Changing an antibody against a DUF3862 protein

The antibody Fv covers a patch of loops, strands and helix on a DUF3862 domain-containing protein from Gammaproteobacteria, a surface that mixes charged and hydrophobic side chains. All structures and binding effects here are computed by a model, not measured.

Target: MKFKNVLFMLSAIMLLSACSKLTKDNYQQLEVGMSEGEVKAILGSADNCSQNIGTLTCVWGDEESKHIKVRFIADAAITFSNNGL

Starting antibody: VH: QVQLVQSGAEVKKPGASVKVSCKASGYTSAPSRINWMRQAPGQGLEWMGWIRSYGGTTTYADKFQGRVTFTLDTSISTAYMELSRLRSDDTAVYYCARTEFTASESGSMKVIWGQGTLVTVSS VL: DVVMTQSPLSLPVTLGQPASISCRSSQSFLHSYRSTYIHWYLQKPGQSPQLLIYLASNRSSGVPDRFSGSGSGTDFTLKISRVEAEDVGVYYCMQVVQLPYTFGQGTKLEIK

Numbering runs sequentially along each chain. Antibody residues are marked heavy or light, and unmarked residues belong to the target. Each round is compared with the baseline, the best design so far.

Light Y33, in CDR-L1, hydrogen-bonds to E36 and rests against Q51, T55 and L56, while light Y101, in CDR-L3, grazes D75. What does light Y33F+Y101L do?

Result: A predicted loss. The model cannot place the variant reliably, so contacts offer no explanation.

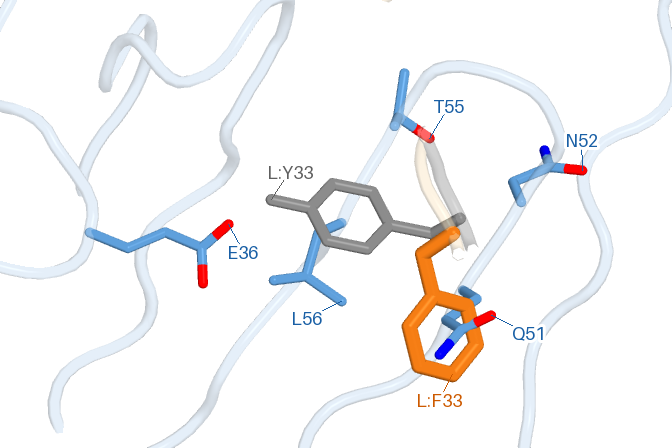
Light Y33F overlaid on the baseline pose near E36, Q51 and L56, with the old side chain gray, the new one orange and the target blue. These views use one predicted model apiece and draw its polar contacts as dashes; the text follows the consensus of the predictions, so the two can differ.

Heavy T57, in CDR-H2, hydrogen-bonds to E38. How does heavy T57H fare?

Result: It is predicted to be neutral, and the baseline stays. Histidine makes the same bond, apparently filling the same polar role.

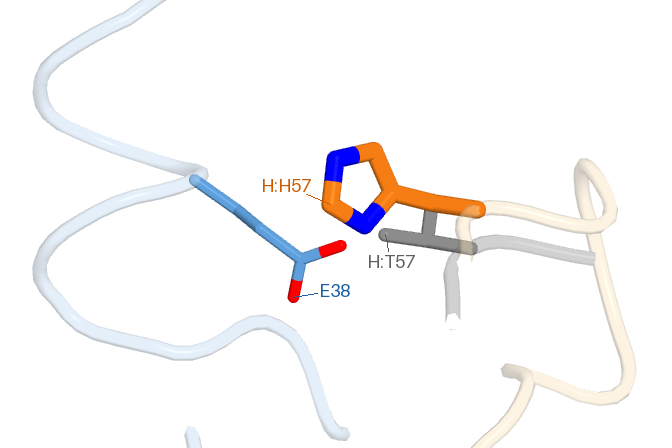
Heavy T57H beside E38.

Light T36, in CDR-L1, only brushes G54. What follows from light T36W?

Result: The change is expected to hurt. Tryptophan may be too bulky here, but there is no dependable structure to check.

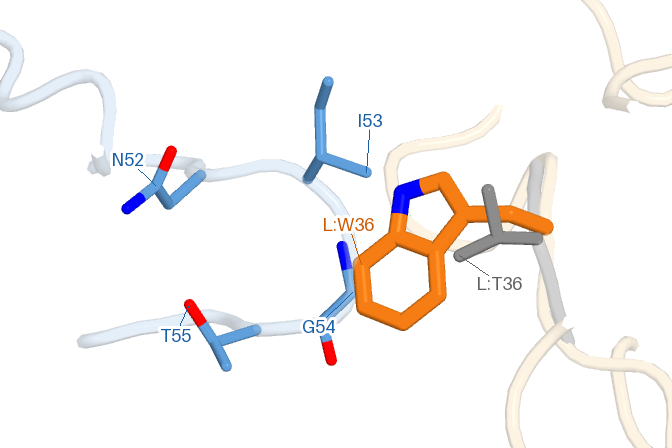
Light T36W overlaid on the baseline pose near I53, G54 and T55.

Heavy G55, in CDR-H2, just reaches E31, and heavy M109, in CDR-H3, has no consistent partner. What about heavy G55R+M109I?

Result: A predicted gain, and the pair joins the baseline. Arginine forms a salt bridge with E31 and hydrogen-bonds to the backbone of Q28 and Q29, while isoleucine meets I73. Heavy T59 replaces heavy T57 in bonding to E38. Charge pairing and hydrophobic packing may both contribute.

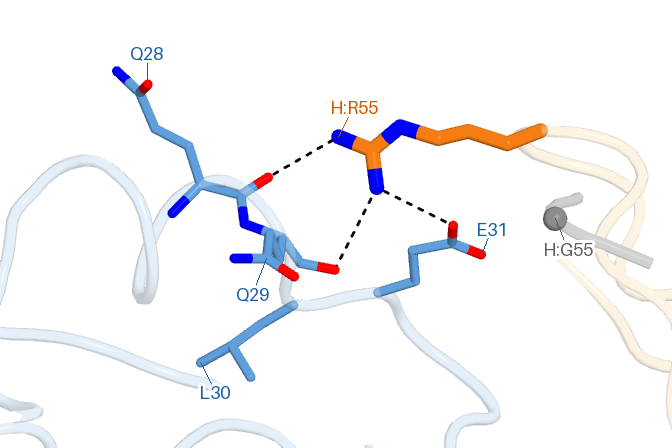
Heavy G55R with Q28, Q29, L30 and E31.

Heavy W50 lies against S35, and the backbone of heavy S104 hydrogen-bonds to R71. Does heavy W50T+S104D help or hurt?

Result: It scores below the baseline. The antibody shifts, threonine loses S35, and aspartate keeps the backbone bond without adding a salt bridge. Lost packing is a plausible cause, though the changes are not separated.

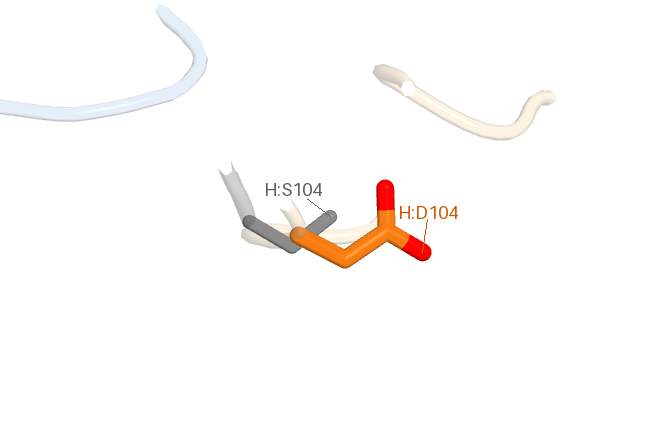
Heavy S104D, with the baseline overlaid on the new pose and no target residue close enough to draw.

Heavy G107, in CDR-H3, skims T55, R71 and I73. Light Y37 hydrogen-bonds to E36 and contacts A74 and D75. Where does heavy G107N + light Y37R land?

Result: The pair is predicted to be deleterious. Arginine forms salt bridges with E36 and D75, and asparagine touches T55, but heavy A103 and heavy S104 lose their backbone bonds to R71. Disturbing CDR-H3 may cost more than the new charge pairs return.

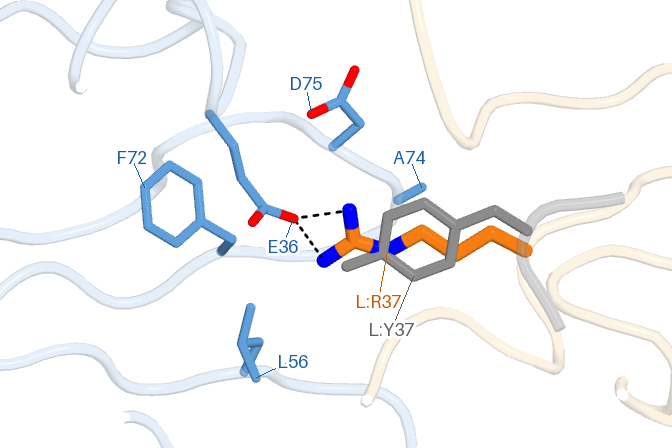
Light Y37R near E36, A74 and D75.

Heavy A103 hydrogen-bonds through its backbone to R71. What happens with heavy A103D?

Result: A large predicted loss, despite the positive charge nearby. No reliable pose emerges, leaving the cause uncertain.

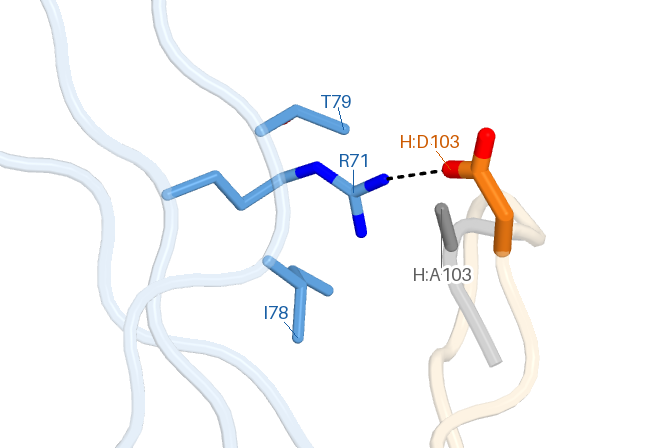
Heavy A103D near R71, I78 and T79.

Light S32, in CDR-L1, makes no lasting contact with the target. What comes of light S32Y?

Result: It is predicted to be beneficial and is carried forward. Tyrosine only grazes Q51. Elsewhere, heavy T57 meets E31, while light Y37 leaves A74 and light L55 leaves I73. These small adjustments do not clearly explain the gain.

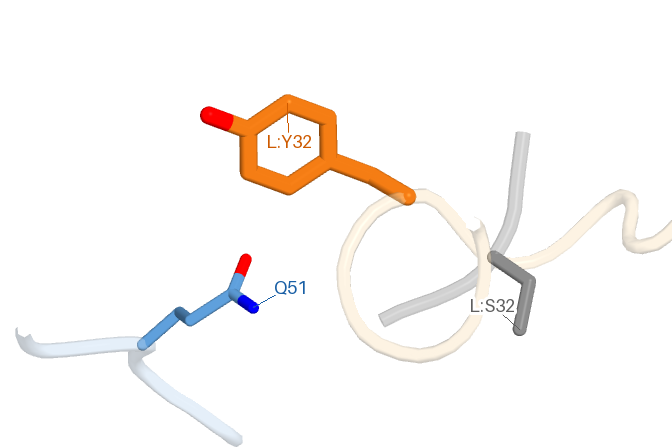
Light S32Y beside Q51.

Heavy R52, in CDR-H2, forms salt bridges with E31 and E38 and lies over G33 and M34. Heavy S106 brushes I53, G54 and T55. How does heavy R52T+S106F compare?

Result: It scores below the baseline. Phenylalanine settles against I53 and threonine hydrogen-bonds to E31, but both of the arginine's salt bridges are gone. A short, neutral side chain probably cannot replace one that spans two acids.

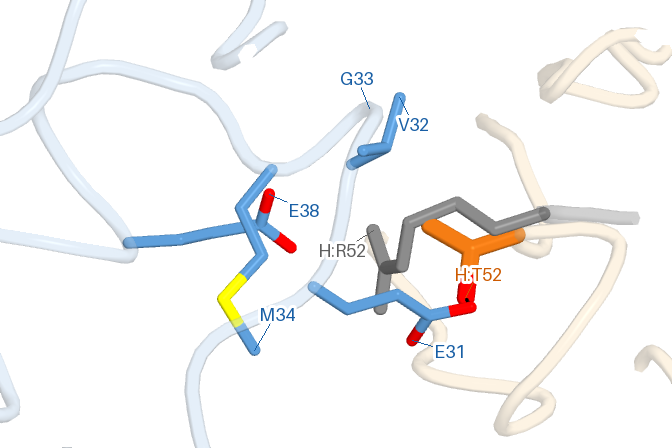
Heavy R52T near E31, G33, M34 and E38.

Heavy R55 now pairs with E31 and bonds to the backbone of Q29 and L30. Heavy F101, in CDR-H3, covers I73, A76 and I78. What should we expect of heavy R55G+F101Y?

Result: The combination is expected to hurt. The pose moves, glycine holds no contact, and the aromatic ring trades I73 for G33. Removing the arginine's bonds is the likelier cause.

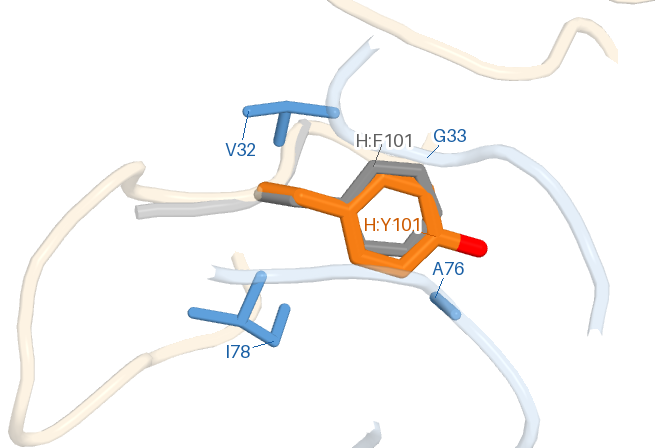
Heavy F101Y near G33, A76 and I78, with the baseline overlaid on the new pose.

With light S32Y in place, the backbone of heavy A103 still bonds to R71. What does heavy A103D do on this baseline?

Result: It again scores far below, and again cannot be placed with confidence. One possibility is that aspartate buries an unpaired charge near I78.

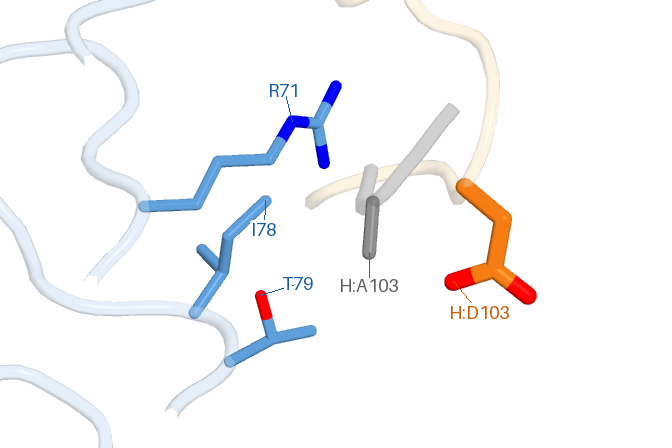
Heavy A103D alongside R71, I78 and T79.

Heavy F101 sits on I73, A76 and I78, and heavy T102 just reaches I78. How does heavy F101Y+T102Y turn out?

Result: The pair is expected to help and becomes part of the baseline. Heavy Y101 keeps all three partners, while heavy Y102 merely skims I73. Heavy P31 gains I78, heavy S106 meets I53, and heavy G107 forms a backbone-to-backbone hydrogen bond with I53, although heavy I109 leaves I73. The benefit may come from how the whole loop settles, and neither change alone can be credited.

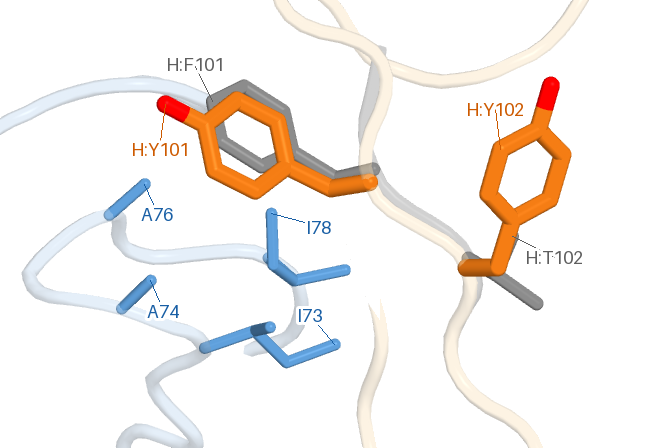
Heavy F101Y+T102Y with I73, A74, A76 and I78.

Heavy R33, in CDR-H1, hydrogen-bonds to the backbone of G33 and D75 and touches A76. Heavy W50 still rests on S35. What is the effect of heavy R33Y+W50H?

Result: It is predicted to be strongly deleterious. In a shifted pose, tyrosine bonds only to D75 and histidine misses S35. Arginine probably ties two target loops together through their backbone carbonyls, a job poorly suited to a single hydroxyl.

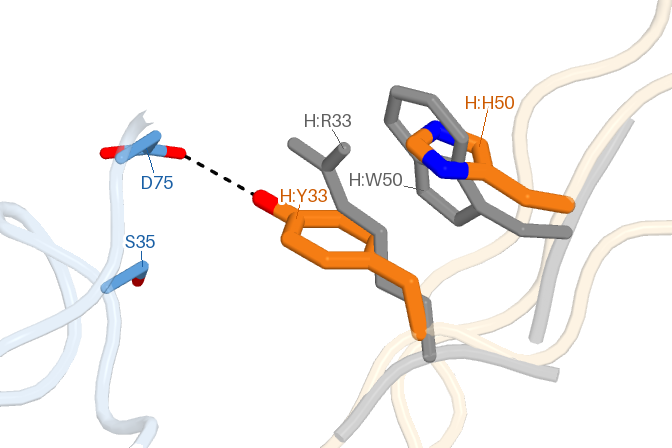
Heavy R33Y+W50H near S35 and D75, with the baseline overlaid on the new pose.

Starting from those same contacts with G33, D75 and A76, what does heavy R33F do by itself?

Result: The predicted loss is large. There is no trustworthy pose to inspect, but phenylalanine's side chain cannot donate hydrogen bonds, which fits the proposed role of arginine.

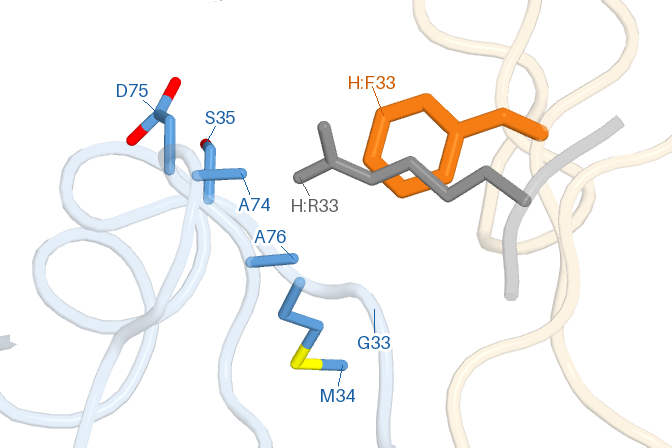
Heavy R33F near G33, D75 and A76.

Heavy A30, in CDR-H1, has no regular partner, and heavy G107 shares its backbone bond with I53. Where does heavy A30T+G107F fall?

Result: It scores below the baseline. Threonine stays out of contact, while phenylalanine reaches I73 and I78, the I53 bond disappears and the pose shifts. The loop may need glycine's small size or flexibility, though both replacements tried here come with a second change.

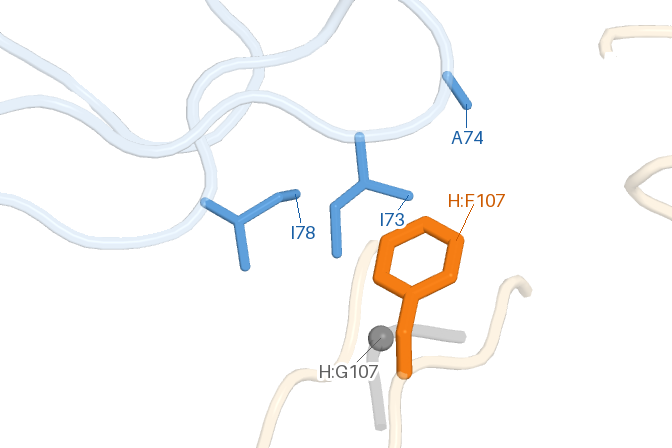
Heavy G107F near I73, A74 and I78, with the baseline overlaid on the new pose.

The best design overall carries heavy G55R+M109I+F101Y+T102Y and light S32Y. It scores far above the start, and its interface is predicted with moderate confidence.

Final antibody: VH: QVQLVQSGAEVKKPGASVKVSCKASGYTSAPSRINWMRQAPGQGLEWMGWIRSYRGTTTYADKFQGRVTFTLDTSISTAYMELSRLRSDDTAVYYCARTEYYASESGSIKVIWGQGTLVTVSS VL: DVVMTQSPLSLPVTLGQPASISCRSSQSFLHYYRSTYIHWYLQKPGQSPQLLIYLASNRSSGVPDRFSGSGSGTDFTLKISRVEAEDVGVYYCMQVVQLPYTFGQGTKLEIK

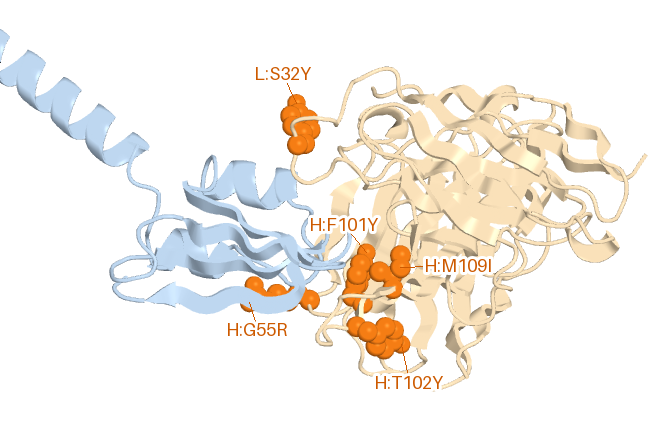
The final complex, with the target pale blue, the antibody pale orange and the side chains that differ from the start as orange spheres.

What, then, does this target want? The predictions favor arginine at heavy 33, to bond to the backbone of G33 and D75, and at heavy 52, to span E31 and E38. They lean toward another arginine at heavy 55, although in the final model it only rests against E31. They also favor an aromatic ring at heavy 101 over I73, A76 and I78, within a CDR-H3 whose backbone can reach R71 and I53. Around this core, heavy W50 covers S35, light R34 and light Y37 engage E36, and light Y33 lies on C49 and L56. Tyrosine is preferred at light 32 for reasons that remain unclear.

The predictions argue most strongly against aromatic replacements at heavy 33 and aspartate at heavy 103. They also disfavor tryptophan at light 36 and, less certainly, replacing glycine at heavy 107. An added salt bridge or hydrophobic contact is not expected to pay when existing backbone bonds are lost in exchange.